The surface covered by this nanobody lay on a RidA family protein from Rhodovibrio, across helices and the loops beside them. Much of it was nonpolar, with a few polar side chains among the hydrophobic ones. All structures and binding effects described here were model predictions, and experiments might show something different.

Target sequence: MERLRDPELDTGTTPLSHAVIDDRYVFVSGLVVADTPAAATALGDVATETQAVMTALATLLGRLDLSLAHVVRVTAHLRDLAEMPAFDRAYAAFFPNGQYPARTCVEVARLVGDCRVEITATARRH

Starting nanobody (VHH): DVQLVESGGGLVQPGGSLRLSCAASESNFGDYVMAWYRQGPGEQRELVAVIFPNGGTLYADSVKGRFTISRDNAKNMVYLLMSNLRPEDTAVYYCNRVGYGPWGQGTQVTVSS

Co-folded model of the target and the binder:
Amino acid sequence: MERLRDPELDTGTTPLSHAVIDDRYVFVSGLVVADTPAAATALGDVATETQAVMTALATLLGRLDLSLAHVVRVTAHLRDLAEMPAFDRAYAAFFPNGQYPARTCVEVARLVGDCRVEITATARRH
Amino acid sequence: DVQLVESGGGLVQPGGSLRLSCAASESNFGDYVMAWYRQGPGEQRELVAVIFPNGGTLYADSVKGRFTISRDNAKNMVYLLMSNLRPEDTAVYYCNRVGYGPWGQGTQVTVSS
Repeated sequence: MERLRDPELDTGTTPLSHAVIDDRYVFVSGLVVADTPAAATALGDVATETQAVMTALATLLGRLDLSLAHVVRVTAHLRDLAEMPAFDRAYAAFFPNGQYPARTCVEVARLVGDCRVEITATARRH
Repeated sequence: DVQLVESGGGLVQPGGSLRLSCAASESNFGDYVMAWYRQGPGEQRELVAVIFPNGGTLYADSVKGRFTISRDNAKNMVYLLMSNLRPEDTAVYYCNRVGYGPWGQGTQVTVSS
């Protein structure tokens, strides 16, 4: 079992690994835009946050020679479910031909960094 | 079964400009998040610029203000305009959908003084 810290994610001293990897699965910690390089420009808008978070997810998986096609489960936390159509439009652009992972999407009272979107993903290596 | 062909690389002096092109064969090209990546000698491939279906963009800090990504969905083309090039921009440049392989041959950019 391996624990990864992604050099492009800034979570400070928060007690987490950015990903935990076993022989079959990669468990990616919740990603919010506030922890990415795009925080200054993307924070506060659900579409731009989703774009940045999904790009960060793809970049992390790429370090492991995986792609978004390997993602089997996504949990999406939104500050406001009324924004789900905008979230879905930005999110869907990352999955060609409608090949989506399994997903749960819920409204939450608060997210770290006053973000509007958090995405947690599980990928299958093989 | 997406085929992506990169072109437009070459040898350029520091401070010069190049425009890279990426031709895609897929008919629903406008639905995808597209990106340029680069890989220098002995380095991992890194994300350079991203363009979203709505026209939004993201850039790596190392190229922000110097590179511009664009797309022409009618022609199934993605472009990277590189300005004020530096020796550290020397790499093979690849175009792809964000987070997906396989990779094409890329196009070599060499910035030498």

Residues were numbered sequentially along each chain, without an antibody numbering scheme. In the starting complex, the binder's CDR1 placed Y32 against target P96 and V33 against target A93 and F94. From CDR2, F52 met target Q51 and F94, while P53 rested on A93. From CDR3, R97, V98 and Y100 lay over a patch formed by target L68, A69, F94 and P96. Each variant was built on, and compared with, the best design up to that point, called the parent.

## Variant 1: V33L

For the V33L variant, binding was expected to be far weaker than the parent's. In CDR1, V33 had packed against target A93 and F94 and formed a main-chain hydrogen bond with A93. With leucine, no reliable binding pose emerged. Leucine is just as nonpolar but reaches farther, so it may have been too long for a place where the two backbones came so close. Valine was kept.

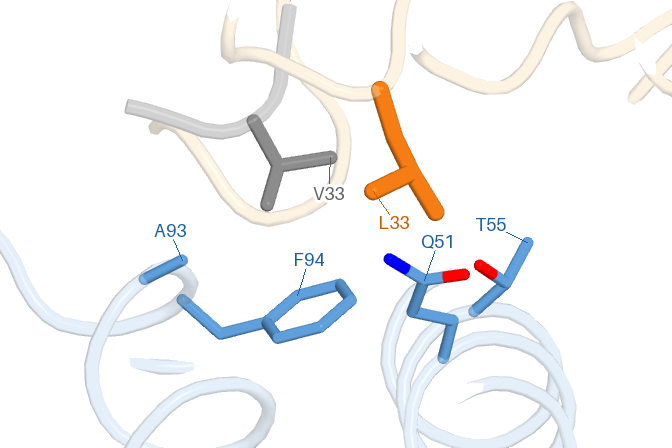
The V33L site with target Q51, T55, A93 and F94, showing the old side chain in gray, the new one in orange and target residues in blue. Here and below, any dashes link polar atoms that lie close in one sampled model; a bond that most other predictions lack is treated as absent in the text.

## Variant 2: N54D

When N54D was introduced, predicted binding improved. The CDR2 asparagine had only grazed target Q51, whereas aspartate formed a hydrogen bond with it. A carboxylate is a strong acceptor for a glutamine's amide hydrogens, which probably explained the gain, even though binder V33 lost its main-chain bond to target A93. This variant became the parent.

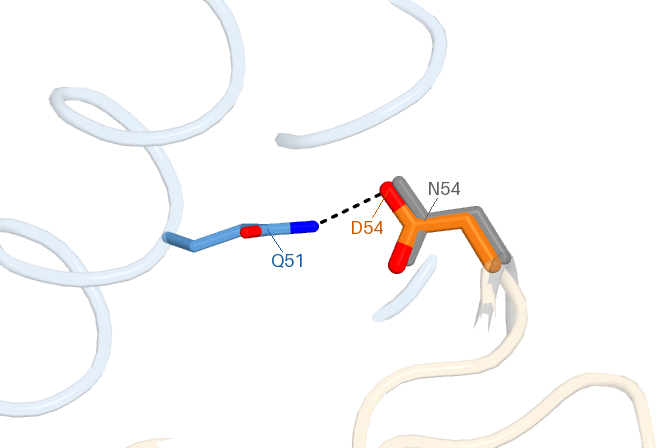
The N54D mutation beside target Q51.

## Variant 3: F52K

The F52K variant was compared with its parent, and its predicted binding was judged far worse. The ring of F52, in CDR2, had lain against target Q51 and F94, and the lysine variant could not be placed on the target with confidence. Exchanging a flat aromatic surface for a flexible, charged chain probably removed important packing and brought a charge into nonpolar surroundings. The mutation was dropped.

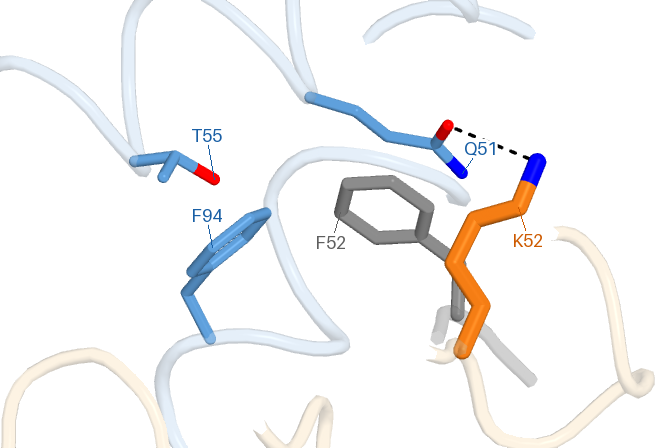
The F52K site with target Q51, T55 and F94.

## Variant 4: D31E

For D31E, the expected binding was on par with the parent's. Both aspartate and glutamate at this CDR1 position merely brushed target A93. The mutation preserved the charge and added a methylene group at the rim of the interface, where the extra reach apparently found no partner. The parent retained D31.

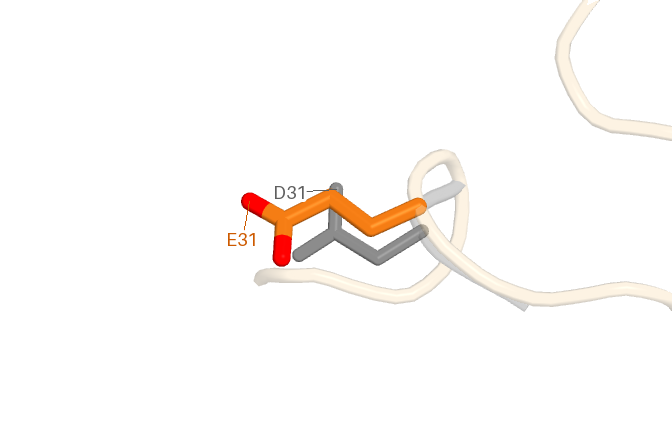
The D31E site, with no target residue near enough to be drawn.

## Variant 5: G101P

Introducing G101P greatly improved modelled binding. Glycine at this CDR3 position had made no consistent contact with the target, and proline only skimmed target S67. Elsewhere, binder V33 recovered its main-chain hydrogen bond with target A93. So faint a direct contact was unlikely to account for the gain. More plausibly, proline's ring restricted a flexible backbone and held CDR3 in a shape suited to the target. The parent now carried N54D+G101P.

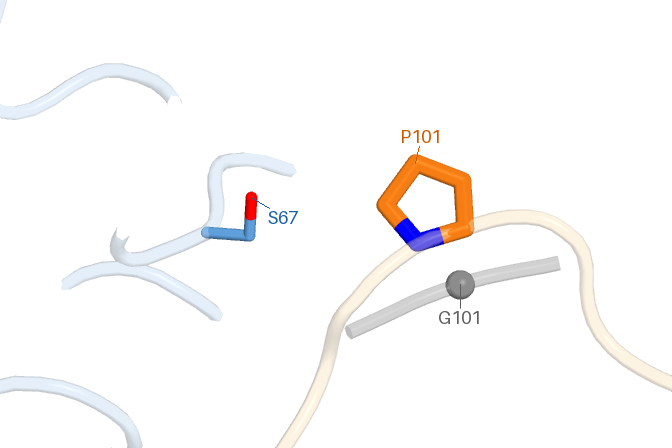
The G101P mutation beside target S67.

## Variant 6: P101N

Set against this parent, P101N was predicted to bind far worse. The binder shifted on the target, and asparagine grazed target D65 and L66 in place of S67. Binder V33 lost its bond to A93, binder L58 came away from T55, and binder Y100 no longer packed against L68. Losses across all the CDRs supported the inference that proline helped set the seating of the whole binder, and P101 stayed.

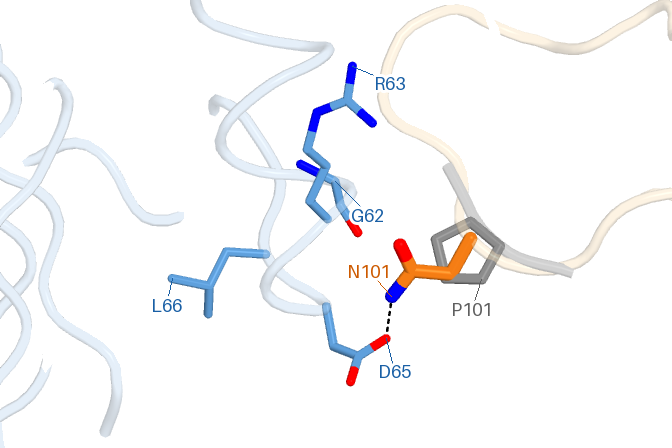
The P101N site with target G62, R63, D65 and L66, the old binder being overlaid on the new pose.

## Variant 7: L58H

The L58H variant was expected to bind more weakly than the parent. Leucine in CDR2 had packed against A52 and T55 on a target helix, but histidine made only glancing contact with T55. Binder Y100 also lost its hydrogen bond to the backbone of target F94. The methyl groups of alanine and threonine probably suited a branched aliphatic partner better than a flat, polar ring. Leucine remained.

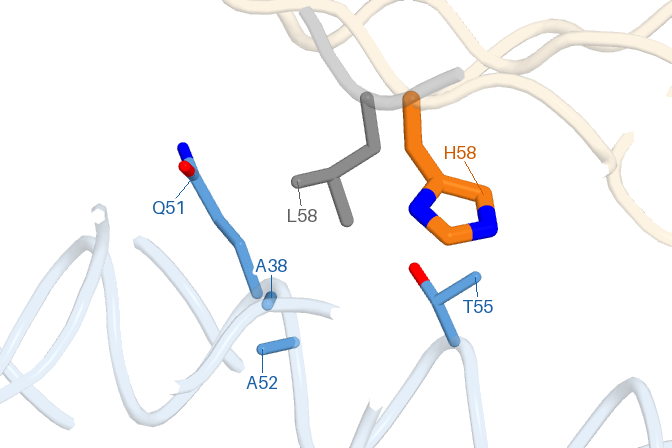
The L58H site with target A38, Q51, A52 and T55.

## Variant 8: G99S

With G99S in the binder, predicted binding weakened. In the parent, this CDR3 glycine lay in slight contact with target S67. Serine packed against target L68, but the neighboring binder residue Y100 lost its own packing there. The new contact thus came at the expense of an old one, perhaps because even a small side chain altered the path of the loop. The mutation was not carried forward.

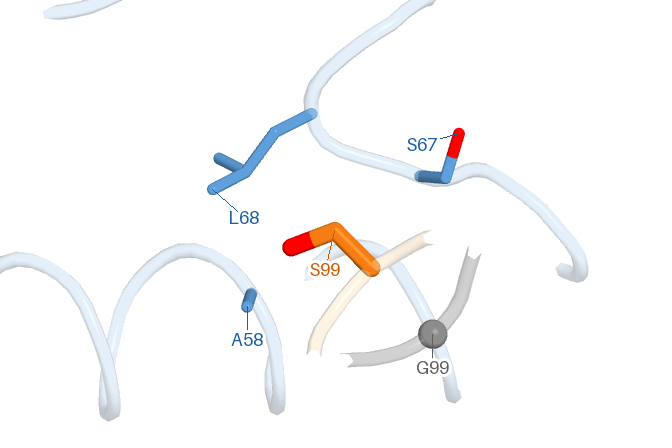
The G99S site with target A58, S67 and L68.

## Variant 9: D54L

When D54L was compared with the parent, its modelled binding was judged far worse. Aspartate had hydrogen-bonded to target Q51, and the leucine variant yielded no dependable pose. Leucine has a similar branched outline but cannot form a side-chain hydrogen bond. The order of aspartate, then asparagine, then leucine suggested that this CDR2 position needed polarity and favored a strong acceptor. D54 was retained.

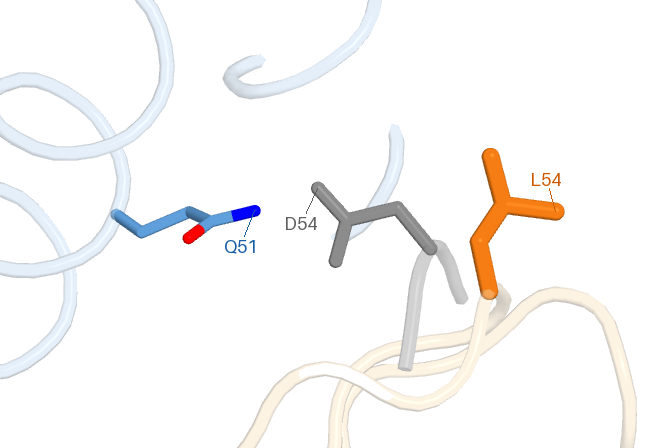
The D54L site beside target Q51.

## Variant 10: Y32I

For Y32I, binding was expected to be stronger than the parent's. The CDR1 tyrosine had packed against target P96 and hydrogen-bonded to the backbone of target N97. Isoleucine kept the packing and gave up the bond, so the contacts alone did not explain the improvement. A compact aliphatic group may have fitted the proline ring more comfortably, while an exposed hydrogen bond may have offered little over bonding to water. The parent became Y32I+N54D+G101P.

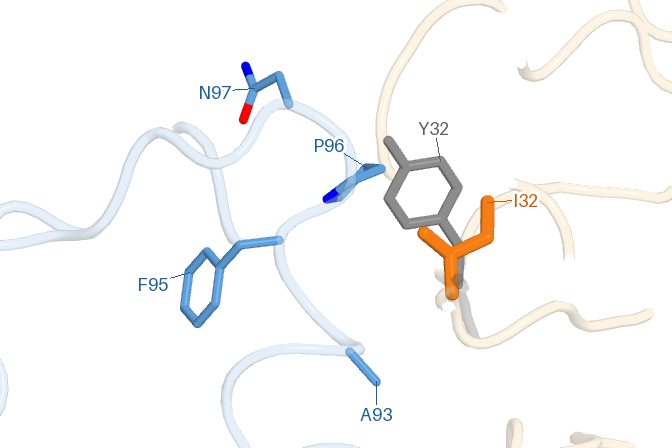
The Y32I site with target A93, F95, P96 and N97.

## Variant 11: P53Q

Once P53Q was introduced, modelled binding declined. Proline and glutamine both packed against target A93, leaving no change in contacts to account for the result. Proline may have helped hold the CDR2 turn between F52 and D54, and its nonpolar ring may have been the better neighbor for an alanine. The parent was unchanged.

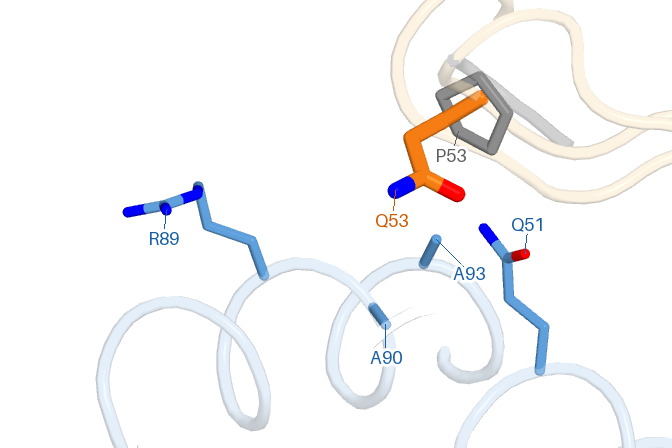
The P53Q site with target Q51, R89, A90 and A93.

## Variant 12: F52L

Measured against the parent in the model, F52L was predicted to bind far worse. Phenylalanine had spanned target Q51 and F94, whereas leucine reached only Q51. The hydrogen bond from binder D54 to Q51 also disappeared. Taken with the lysine variant, this suggested that hydrophobicity alone was insufficient. The broad ring seemed necessary to reach F94 and perhaps to keep Q51 aligned with the aspartate, and F52 was kept.

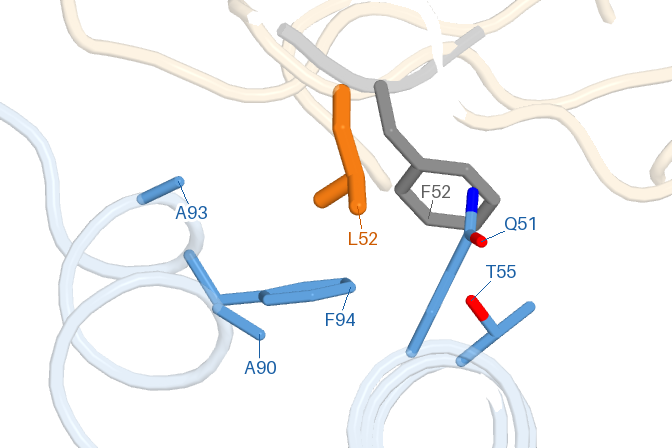
The F52L site with target Q51, T55, A90, A93 and F94.

## Variant 13: Y100S

For the Y100S variant, weaker binding was expected. The CDR3 tyrosine had packed against target A69 and P96, while serine only brushed S67. Binder V98 gained contact with target F94, but this evidently did not compensate. Serine preserved a hydroxyl group and removed the ring, suggesting that tyrosine's value lay in its reach and nonpolar surface. Tyrosine stayed.

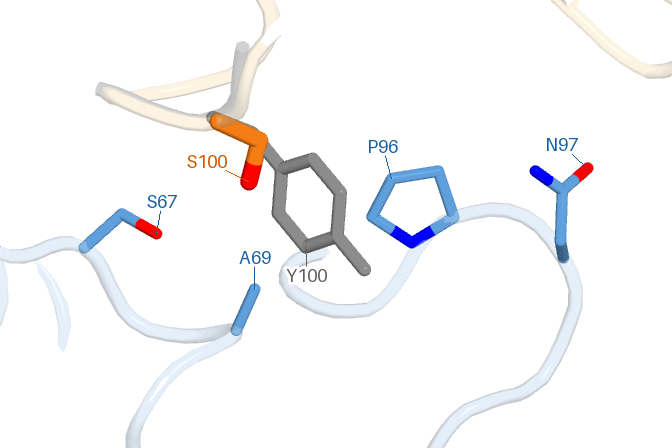
The Y100S site with target S67, A69, P96 and N97.

## Variant 14: G99Y

Placing G99Y in the binder weakened predicted binding. Where glycine had just grazed target S67, tyrosine packed against T59 and G62, and binder V98 gained packing with target F94. These added contacts could not explain a decline. As with serine, a side chain here may have strained a CDR3 conformation that glycine adopted easily. The variant was set aside.

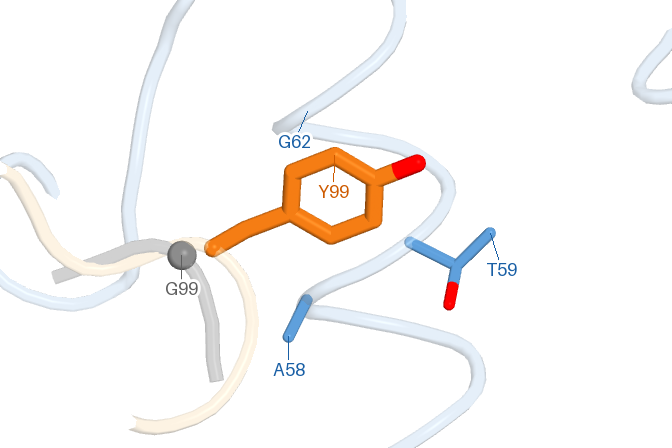
The G99Y site with target A58, T59 and G62.

## Variant 15: G99K

In the comparison of G99K with the parent, computed binding was judged far worse. Glycine's light contact with target S67 gave way to a complex with no trustworthy pose. Small polar, aromatic and charged replacements had now all fared worse, which pointed to a need for glycine's small size or backbone freedom. Lysine may have added the cost of a charge pressed close to the target. G99 remained.

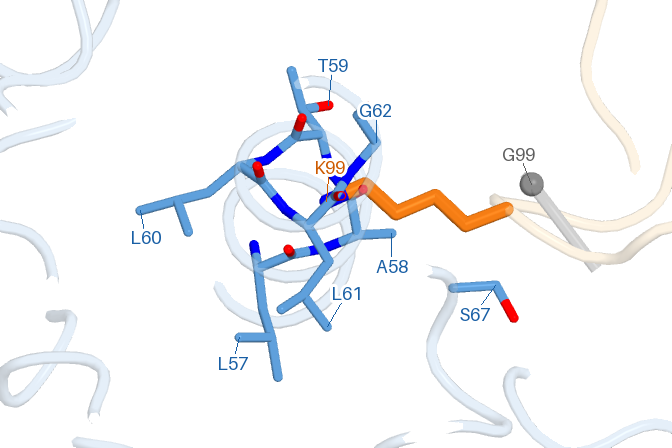
The G99K variant overlaid on the earlier design's pose, with target L57, A58, T59, L60, L61, G62 and S67.

## Variant 16: V50M

The V50M variant was expected to bind less well than the parent. Valine in CDR2 had sat at the edge of contact with target T55. The longer methionine packed against T55, but binder L58 lost its packing with target A52. Methionine probably crowded a space that the leucine already served well, and V50 was retained.

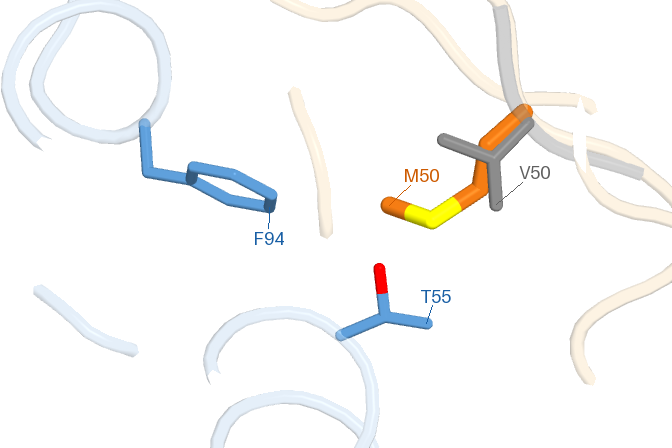
The V50M site with target T55 and F94.

## The resulting design

The best design overall was Y32I+N54D+G101P. It was predicted to bind far better than the starting nanobody, and its interface was modelled with confidence.

Final sequence: DVQLVESGGGLVQPGGSLRLSCAASESNFGDIVMAWYRQGPGEQRELVAVIFPDGGTLYADSVKGRFTISRDNAKNMVYLLMSNLRPEDTAVYYCNRVGYPPWGQGTQVTVSS

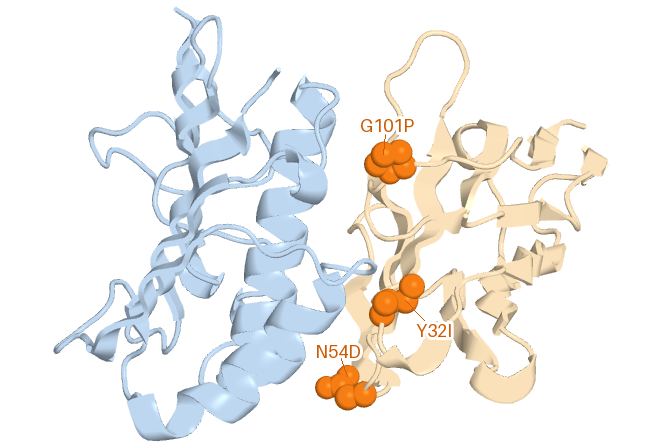
The whole final complex, with the target in pale blue, the binder in pale orange and the side chains that differ from the start as orange spheres.

## What the target favored

The predictions favored close nonpolar packing around target A93, F94 and P96. Binder V33 suited A93 and F94 with a short branched side chain and a main-chain hydrogen bond, F52 supplied an aromatic ring between Q51 and F94, and P53 rested on A93. Target P96 was covered by a compact aliphatic residue at binder position 32, by R97, and by the large ring of Y100, which also reached A69. On the neighboring helix, target A52 and T55 favored leucine at position 58, while Q51 favored a strong hydrogen-bond acceptor, aspartate, at position 54. In CDR3, the preferred residues were glycine at 99 and proline at 101, probably for the loop shape they allowed.

The predictions argued against longer side chains at binder positions 33 and 50, removal of the rings at 52 and 100, polar replacements at 53, 58 and 101, a hydrophobic residue at 54, and added side chains at 99. New contacts did not in themselves improve predicted binding, particularly when they displaced a neighbor's packing.